Researcher: The target is an EthD domain-containing protein from Alphaproteobacteria. The site is a largely hydrophobic pocket formed by helices and strands, with a loop at its edge. The binder is a nanobody, numbered sequentially rather than by an antibody scheme.

Target: MFKAVCLLKRRPGMSFEEFVEYYETNHRKLGEKWLNGPTRYVRRYLHPVNNPVSGETPELDYDVLTEMWFETREAFDVAMAALSRPEAAQEILEDEVKLFDRSKISLCWIEERESDLR

Starting binder: QVQLVESGGGLVQAGGSLRLSCAASGSLVEYATMGWYRQAPGKQRELVAAINEFGRTNYADSVKGRFTISRDNAKNTVYLQMNSLKPGDTAVYYCNLKLQISLGEADYWGQGTQVTVSS

Co-folded model of the target and the binder:
């Protein structure tokens, strides 16, 4: 299983509620349309908690972890090649400028180390 | 398709200057990080300079102060001004376009242009 994650921040001037609404009603559908062959496509919205030492609830650098899972690294590479088609990338970019702070888009993959709790 | 066409390479004496150009075709260039990589014989390809869609630049330590990257979005072109050239700068220089979007990334390469610096 190859697990990619995009770390994403809403654009300046957008409330968190507006962000979730737009993402789930508009941008999510573009992901479903253009993302080739994921086994999972999940938006994990982050809600900061009050820091009891500082007494503050911090402004996080990201509002959402968008996970995209693929059976193999090769399947992920095929999906990235499909996104390189001008029509796909163009439609996604035109929508994401309405939603994200593009200066904060980060892509990474997940290396997991799981404990045995049995 | 995104196509990248490099130009401006050639033979130059040490201490001289060259300006590399990379013309990109396609509507996605304004959102891209564009850059130059180089590969000398027997070495791995290395980053020389990059400029992102916001105009922020990054340079390899070996070229800081000598090379300047710039972009002209109206012409979809990125430039590398190479001054005070040294024999160690001899390499094939490749134009690169990286497009990072909310669903992944795309990566495009030119065919390369030879830069040879004679002593």
């Amino acid at each position: 299983m190859f697990k990619a994650v995009c770390l994403l921040k809403r654009r300046p001037g957008m409330s968190f509620e507006e962000f979730v609404e737009y993402y789930e009603t508009n941008h999510r559908k573009l992901g479903e349309k253009w993302l080739n062959g994921p086994t999972r496509y999940v938006r994990r919205y982050l809600h900061p908690v009050n820091n009891p030492v500082s007494g503050e609830t911090p402004e996080l650098d990201y509002d959402v972890l968008t996970e995209m899972w693929f059976e193999t690294r090769e399947a992920f590479d095929v999906a990235m090649a499909a996104l390189s088609r001008p029509e796909a990338a163009q439609e996604i970019l035109e929508d994401e400028v309405k939603l994200f702070d593009r200066s904060k888009i980060s892509l990474c993959w997940i290396e997991e180390r799981e404990s045995d709790l049995r | 398709q995104v196509q990248l066409v490099e130009s401006g390479g050639g033979l130059v004496q040490a201490g001289g200057s060259l300006r590399l150009s990379c013309a990109a075709s396609g509507s996605l260039v304004e959102y891209a990080t564009m850059g130059w990589y180089r590969q000398a014989p027997g070495k791995q390809r290395e980053l020389v300079a990059a400029i992102n869609e916001f105009g922020r630049t990054n340079y390899a330590d070996s070229v800081k102060g000598r090379f300047t990257i710039s972009r002209d979005n109206a012409k979809n072109t990125v430039y590398l001004q190479m001054n005070s050239l040294k024999p160690g700068d001899t390499a094939v220089y490749y134009c690169n376009l990286k497009l990072q979007i909310s669903l992944g990334e795309a990566d495009y390469w030119g065919q390369g242009t030879q830069v040879t610096v004679s002593s």

Modeller: All structures and binding outcomes here are computed; none is measured. The binder's CDR3 reaches into the pocket, while CDR1 and CDR2 lie near the target's Leu93 and Arg102. Each variant is compared with the baseline, the best design so far.

Researcher: Do leucine in place of Tyr31, glycine in place of Ser102 and glutamate in place of Leu103 improve the binder's fit?

Modeller: No, predicted binding worsens greatly, with no reliable pose. In the baseline, Tyr31 lies against the target's Leu93 and Arg102, Ser102 hydrogen-bonds to its His27 and Glu96, and Leu103 meets its Gly31, Tyr41 and Ile92. Losing side-chain hydrogen bonds or burying a charge could hurt, but the edits can't be separated.

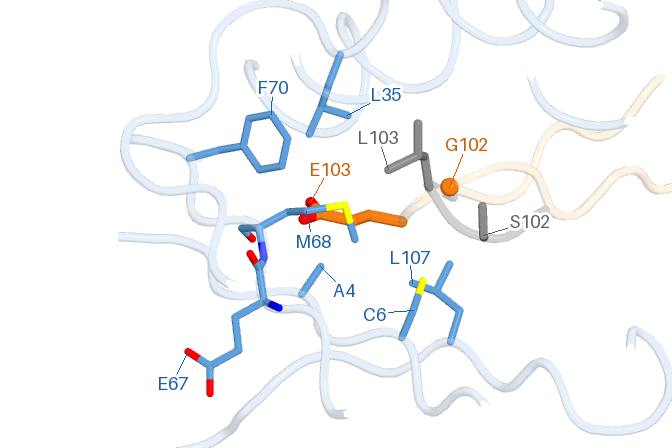
Glycine 102 and glutamate 103 on the baseline pose near target Cys6, Leu35 and Met68, with old side chains gray, new ones orange and target residues blue. Only one of the repeated predictions is pictured each time, with dashes for its possible hydrogen bonds; the description keeps to bonds found in a majority of the models.

Researcher: Is methionine in place of Leu103 deleterious on its own?

Modeller: No, it is predicted to be neutral. Methionine keeps the target's Gly31 and Ile92 and trades Tyr41 for His27 and Leu83. One flexible hydrophobic side chain apparently serves as well as another.

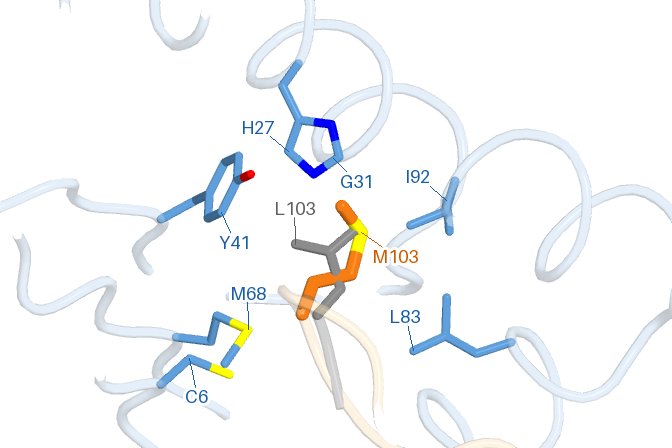
Methionine in place of Leu103, with target His27, Gly31, Tyr41 and Ile92.

Researcher: How do phenylalanine in place of Leu103, asparagine in place of Gly104 and proline in place of Ala106 look?

Modeller: Very poor; predicted binding deteriorates sharply and the pose is uncertain. Gly104 sits just within reach of the target's Cys6, Met80, Leu83 and Leu107, and Ala106 rests on its Ser84. Extra bulk may crowd the pocket, or proline may distort CDR3.

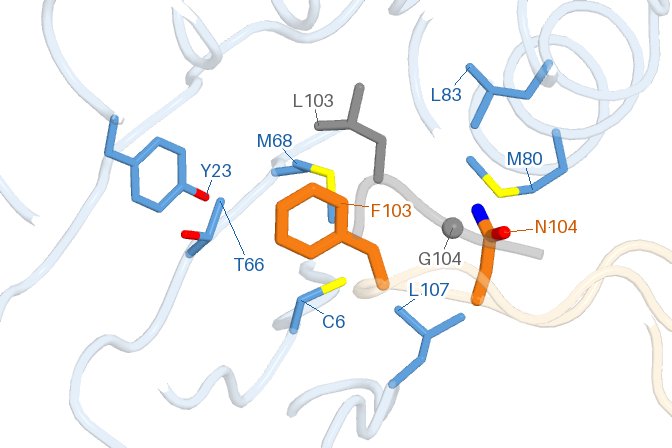
Phenylalanine 103 and asparagine 104 on the baseline pose, near target Met68, Met80 and Leu83.

Researcher: Is binding lost with only aspartate in place of Gly104?

Modeller: Yes, predicted binding declines steeply, leaving no dependable pose. Glycine's neighbours on the target are nonpolar, so a carboxylate probably finds neither room nor a partner to compensate for shedding water.

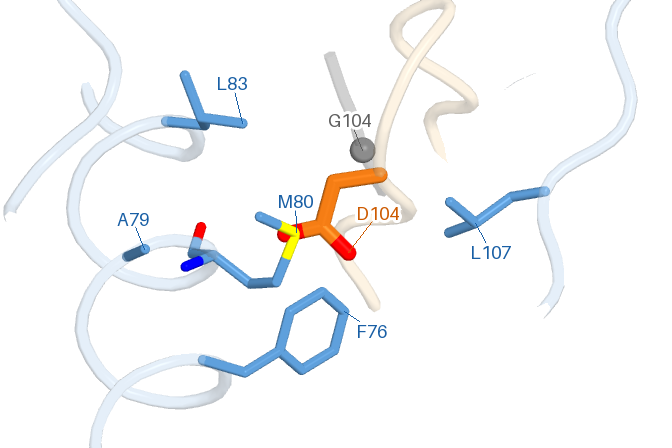
Aspartate 104 on the baseline pose, near target Met80, Leu83 and Leu107.

Researcher: Which way does affinity move with phenylalanine in place of Leu28, glycine in place of Ser102 and arginine in place of Gly104?

Modeller: Far downward in the prediction, which can't place the binder with confidence. Leu28, in CDR1, normally contacts the target's Ala89 and Gln90. Arginine may fit position 104 no better than aspartate, though either other edit could contribute.

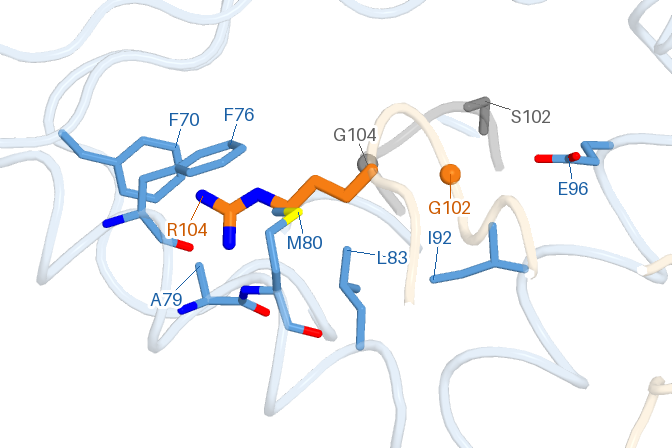
Glycine 102 and arginine 104 on the baseline pose, near target Met80, Leu83 and Glu96.

Researcher: What's the effect of serine in place of Glu105?

Modeller: Positive, as predicted, and this becomes the baseline. Both side chains only graze the target's Met80 and Leu107. The binder's Val2 gains the target's Pro86, Ile101 trades target Glu96 for Leu83, and Ser102 adds contact with Glu96. Removing a negative charge beside nonpolar residues may let the loop settle better.

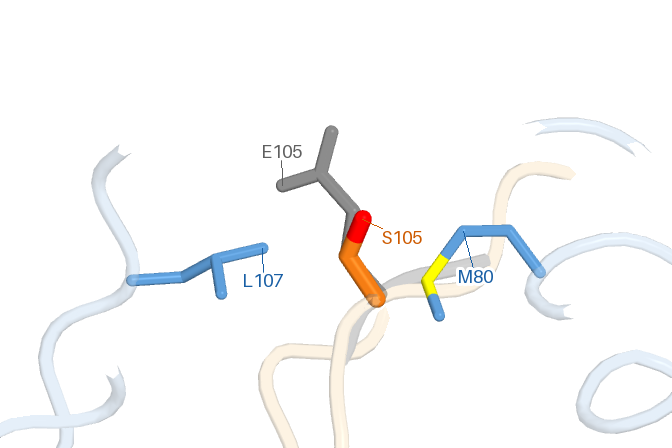
Serine in place of Glu105, with target Met80 and Leu107.

Researcher: Do tryptophan in place of Ser27, alanine in place of Leu103 and glutamate in place of Ala106 improve complementarity?

Modeller: No, modelled binding worsens and the pose shifts. Tryptophan covers the target's Ala89, Gln90 and Leu93, where serine only brushed Gln90. But alanine gives up leucine's target contacts, including Tyr41 and Ile92, for Met68 and Met80, and glutamate mostly leaves target Ser84. An underfilled pocket is one possible cause.

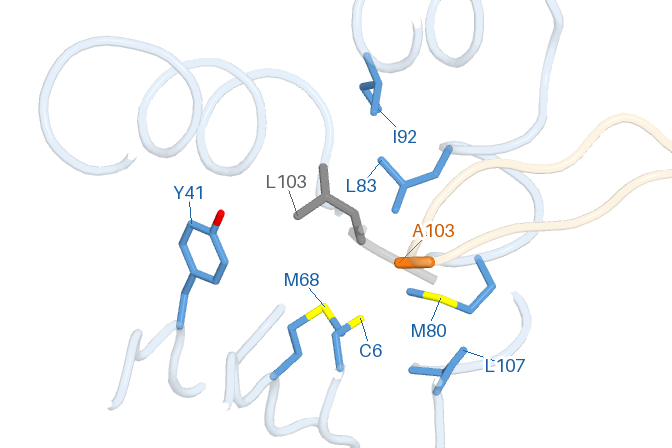
Alanine in place of Leu103, with target Tyr41, Met68, Met80 and Ile92.

Researcher: Is leucine in place of Glu53 deleterious?

Modeller: Yes, severely so in the prediction. This CDR2 glutamate forms a salt bridge with the target's Arg102, which leucine can't make. The pose shifts, and the binder's Phe54 also loses that arginine, suggesting the charge pair anchors this side of the interface.

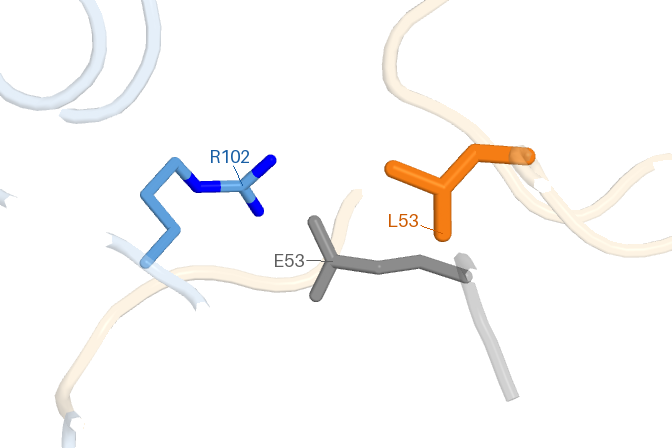
Leucine in place of Glu53, with target Arg102.

Researcher: How does alanine in place of Gly104 look?

Modeller: Unremarkable, with predicted binding about unchanged. A methyl group fits, contacting the target's Leu83 and Ser84, though the pose shifts. The binder's Leu28 gains target Leu93 and Glu94, while its Tyr31 loses a backbone hydrogen bond to target Arg102. Gains and losses seem to cancel, and the baseline stays.

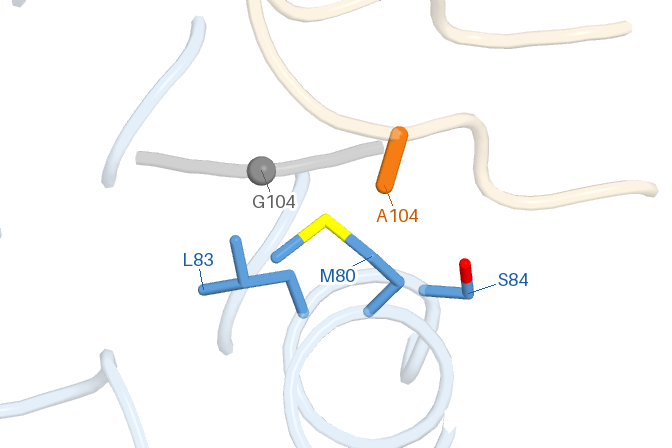
Alanine in place of Gly104, with the old binder laid onto the new pose, near target Met80, Leu83 and Ser84.

Researcher: Is binding lost with phenylalanine in place of Tyr31, tyrosine in place of Gln100 and leucine in place of Gly104?

Modeller: Yes, predicted binding falls heavily, and no trustworthy pose emerges. In the baseline, Tyr31 and Gln100 both make backbone hydrogen bonds to the target's Arg102, and Gln100 contacts its Ile105. Leucine may be too large for position 104 despite being nonpolar, but nothing isolates it.

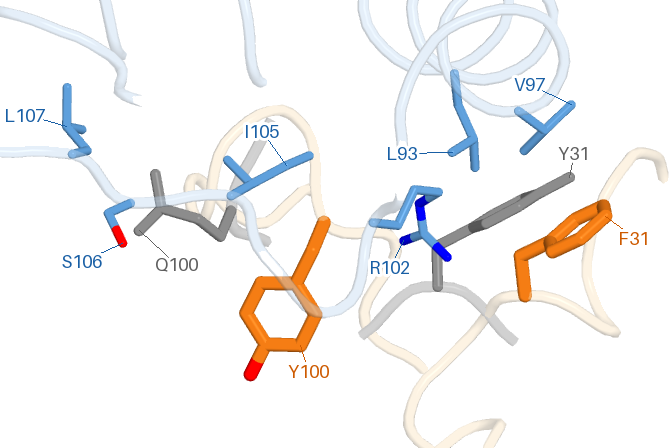
Phenylalanine 31 and tyrosine 100, with target Leu93, Val97, Arg102 and Ile105.

Researcher: Where does affinity go with isoleucine in place of Glu53, glycine in place of Ile101 and leucine in place of Ser105?

Modeller: Downward, by prediction. The salt bridge to the target's Arg102 disappears, and glycine loses isoleucine's contacts with target Leu83, Ile92 and Leu93. Leucine only skims the target, so it probably offers little compensation.

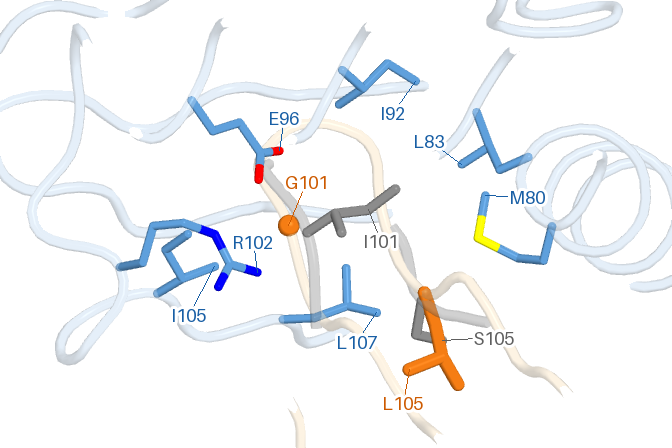
Glycine 101 and leucine 105, with target Met80, Leu83, Ile92 and Leu107.

Researcher: And the effect of isoleucine in place of Gln100?

Modeller: Neutral, computationally. Contact with the target's Ile105 goes, but the backbone hydrogen bond to its Arg102 remains. The main chain seems to matter more here than the side chain.

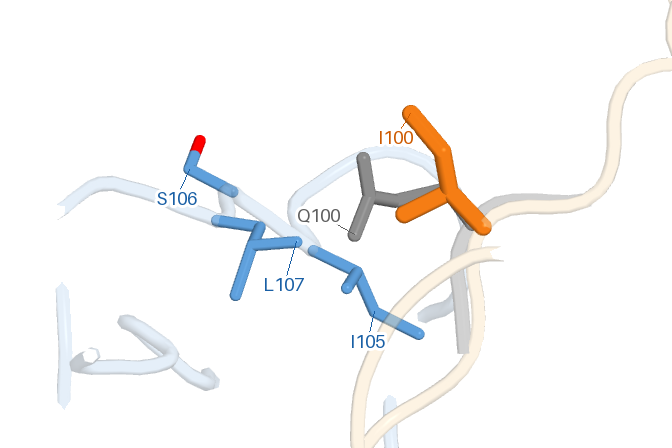
Isoleucine in place of Gln100, with target Ile105, Ser106 and Leu107.

Researcher: Do threonine in place of Ile101, methionine in place of Leu103 and arginine in place of Ser105 improve the fit?

Modeller: Yes, predicted binding improves, and all three enter the baseline. Threonine keeps only the target's Leu93, methionine reaches its His27, Leu30, Gly31, Leu35 and Ile92, and arginine lies against its Leu107. Methionine alone was neutral, so the gain presumably involves the other edits or the combination.

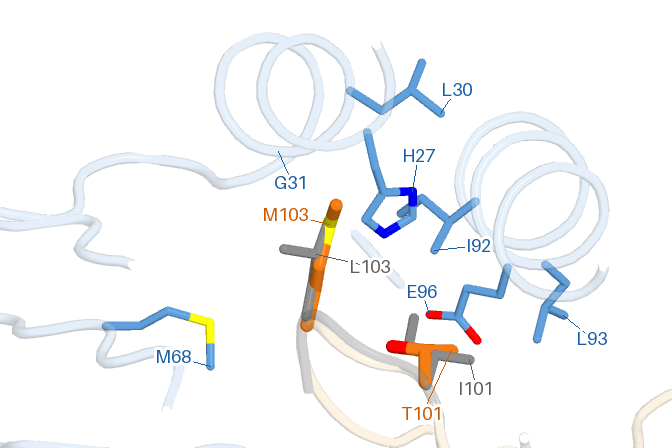
Threonine 101 and methionine 103, with target His27, Leu30, Ile92 and Leu93.

Researcher: Are aspartate in place of Glu53, valine in place of Thr101 and leucine in place of Tyr108 deleterious?

Modeller: Yes, they are predicted to weaken binding. Aspartate keeps the charge but has no lasting contact with the target, perhaps being too short to reach its Arg102. Valine trades target Leu93 for Ile92 and Glu96. Leucine touches target Ser84 and Pro86 but lacks tyrosine's hydrogen bond to the Ser84 backbone. Any of these could contribute.

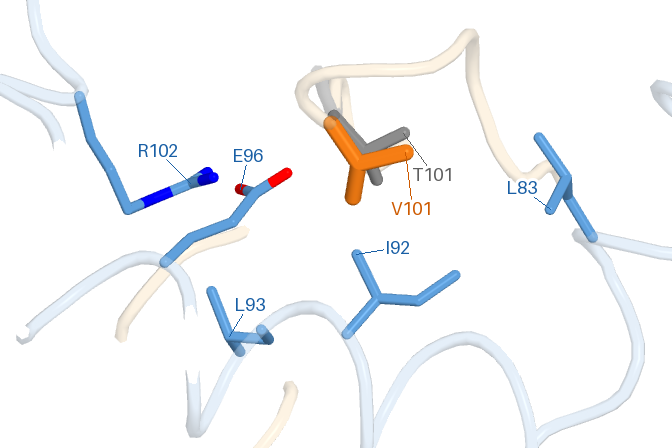
Valine in place of Thr101, with target Ile92, Leu93 and Glu96.

Researcher: How does lysine in place of Ser27 look?

Modeller: Unremarkable; expected binding stays about level. Both residues make only glancing contact with the target's Gln90, so the new charge apparently finds nothing to pair with.

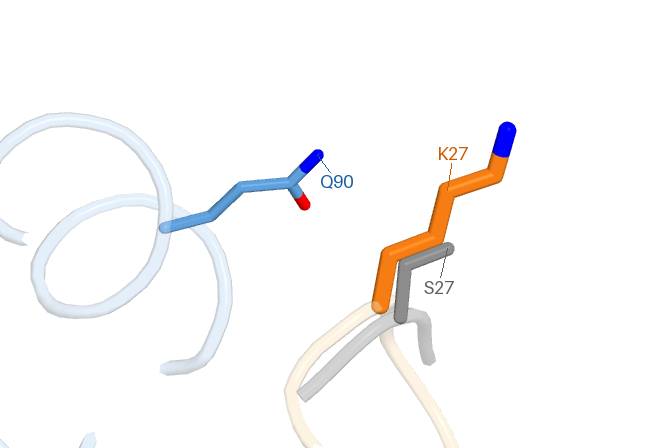
Lysine in place of Ser27, with target Gln90.

Researcher: Is binding lost with glycine in place of Gln100, alanine in place of Gly104 and serine in place of Arg105?

Modeller: No, the prediction is a gain, and these edits are kept. The pose shifts. Glycine retains the backbone hydrogen bond to the target's Arg102, alanine contacts its Leu83 and Ser84, and serine leaves its Leu107 for a backbone hydrogen bond to Ser84. The binder's Leu28 gains target Leu93 and Glu94, while its Ser102 loses target Leu8 and His27. Alanine was neutral in an earlier baseline, and no single edit can take the credit.

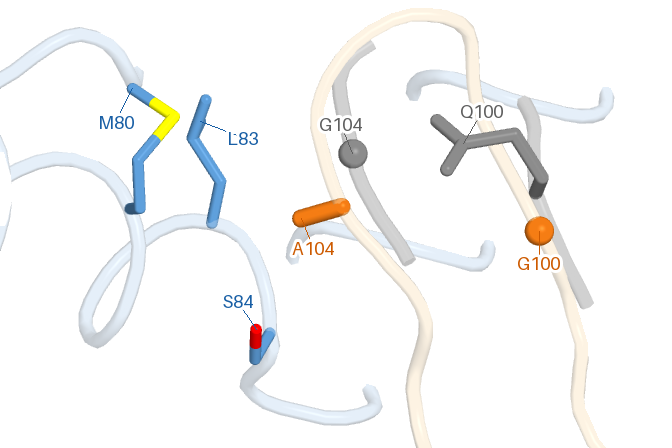
Glycine 100 and alanine 104, with the old binder laid onto the new pose, near target Met80, Leu83 and Ser84.

Researcher: Which design is best overall?

Modeller: That last variant, predicted to bind far better than the start, with a confidently modelled interface. Its changes, all in CDR3, are Gly100, Thr101, Met103, Ala104 and Ser105.

Final binder: QVQLVESGGGLVQAGGSLRLSCAASGSLVEYATMGWYRQAPGKQRELVAAINEFGRTNYADSVKGRFTISRDNAKNTVYLQMNSLKPGDTAVYYCNLKLGTSMASADYWGQGTQVTVSS

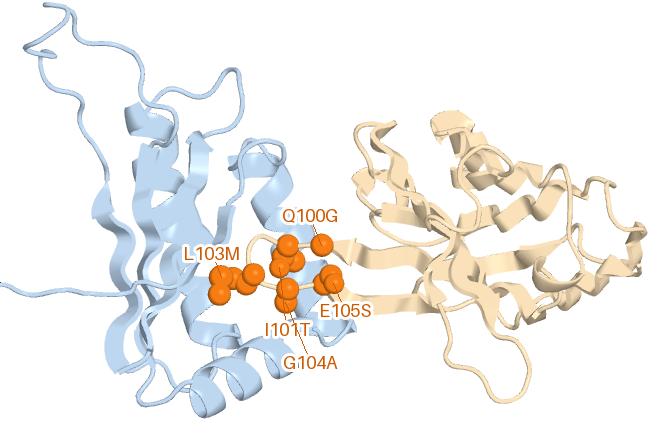
The final complex, target pale blue and binder pale orange, with side chains that differ from the start as orange spheres.

Researcher: So what does this target want from a binder?

Modeller: The predictions favor a flexible hydrophobic side chain, leucine or methionine, at binder position 103, which ends up among the target's Cys6, Met68, Met80 and Leu83. They favor glycine or alanine at 104, and serine over glutamate at 105. The binder's Ser102 hydrogen-bonds to target Glu96, while Leu28, Tyr31, Leu99 and Thr101 gather around target Leu93.

The target's Arg102 is best met by glutamate at binder position 53, with Phe54 alongside and backbone hydrogen bonds from positions 31 and 100. The side chains at 27 and 100 seem to allow more latitude.

The clearest things to avoid are losing that salt bridge and putting aspartate at 104. Other residues larger than alanine at 104, glycine at 102, and charged, tiny or aromatic residues at 103 also accompany weaker predicted binding, though only alongside other edits.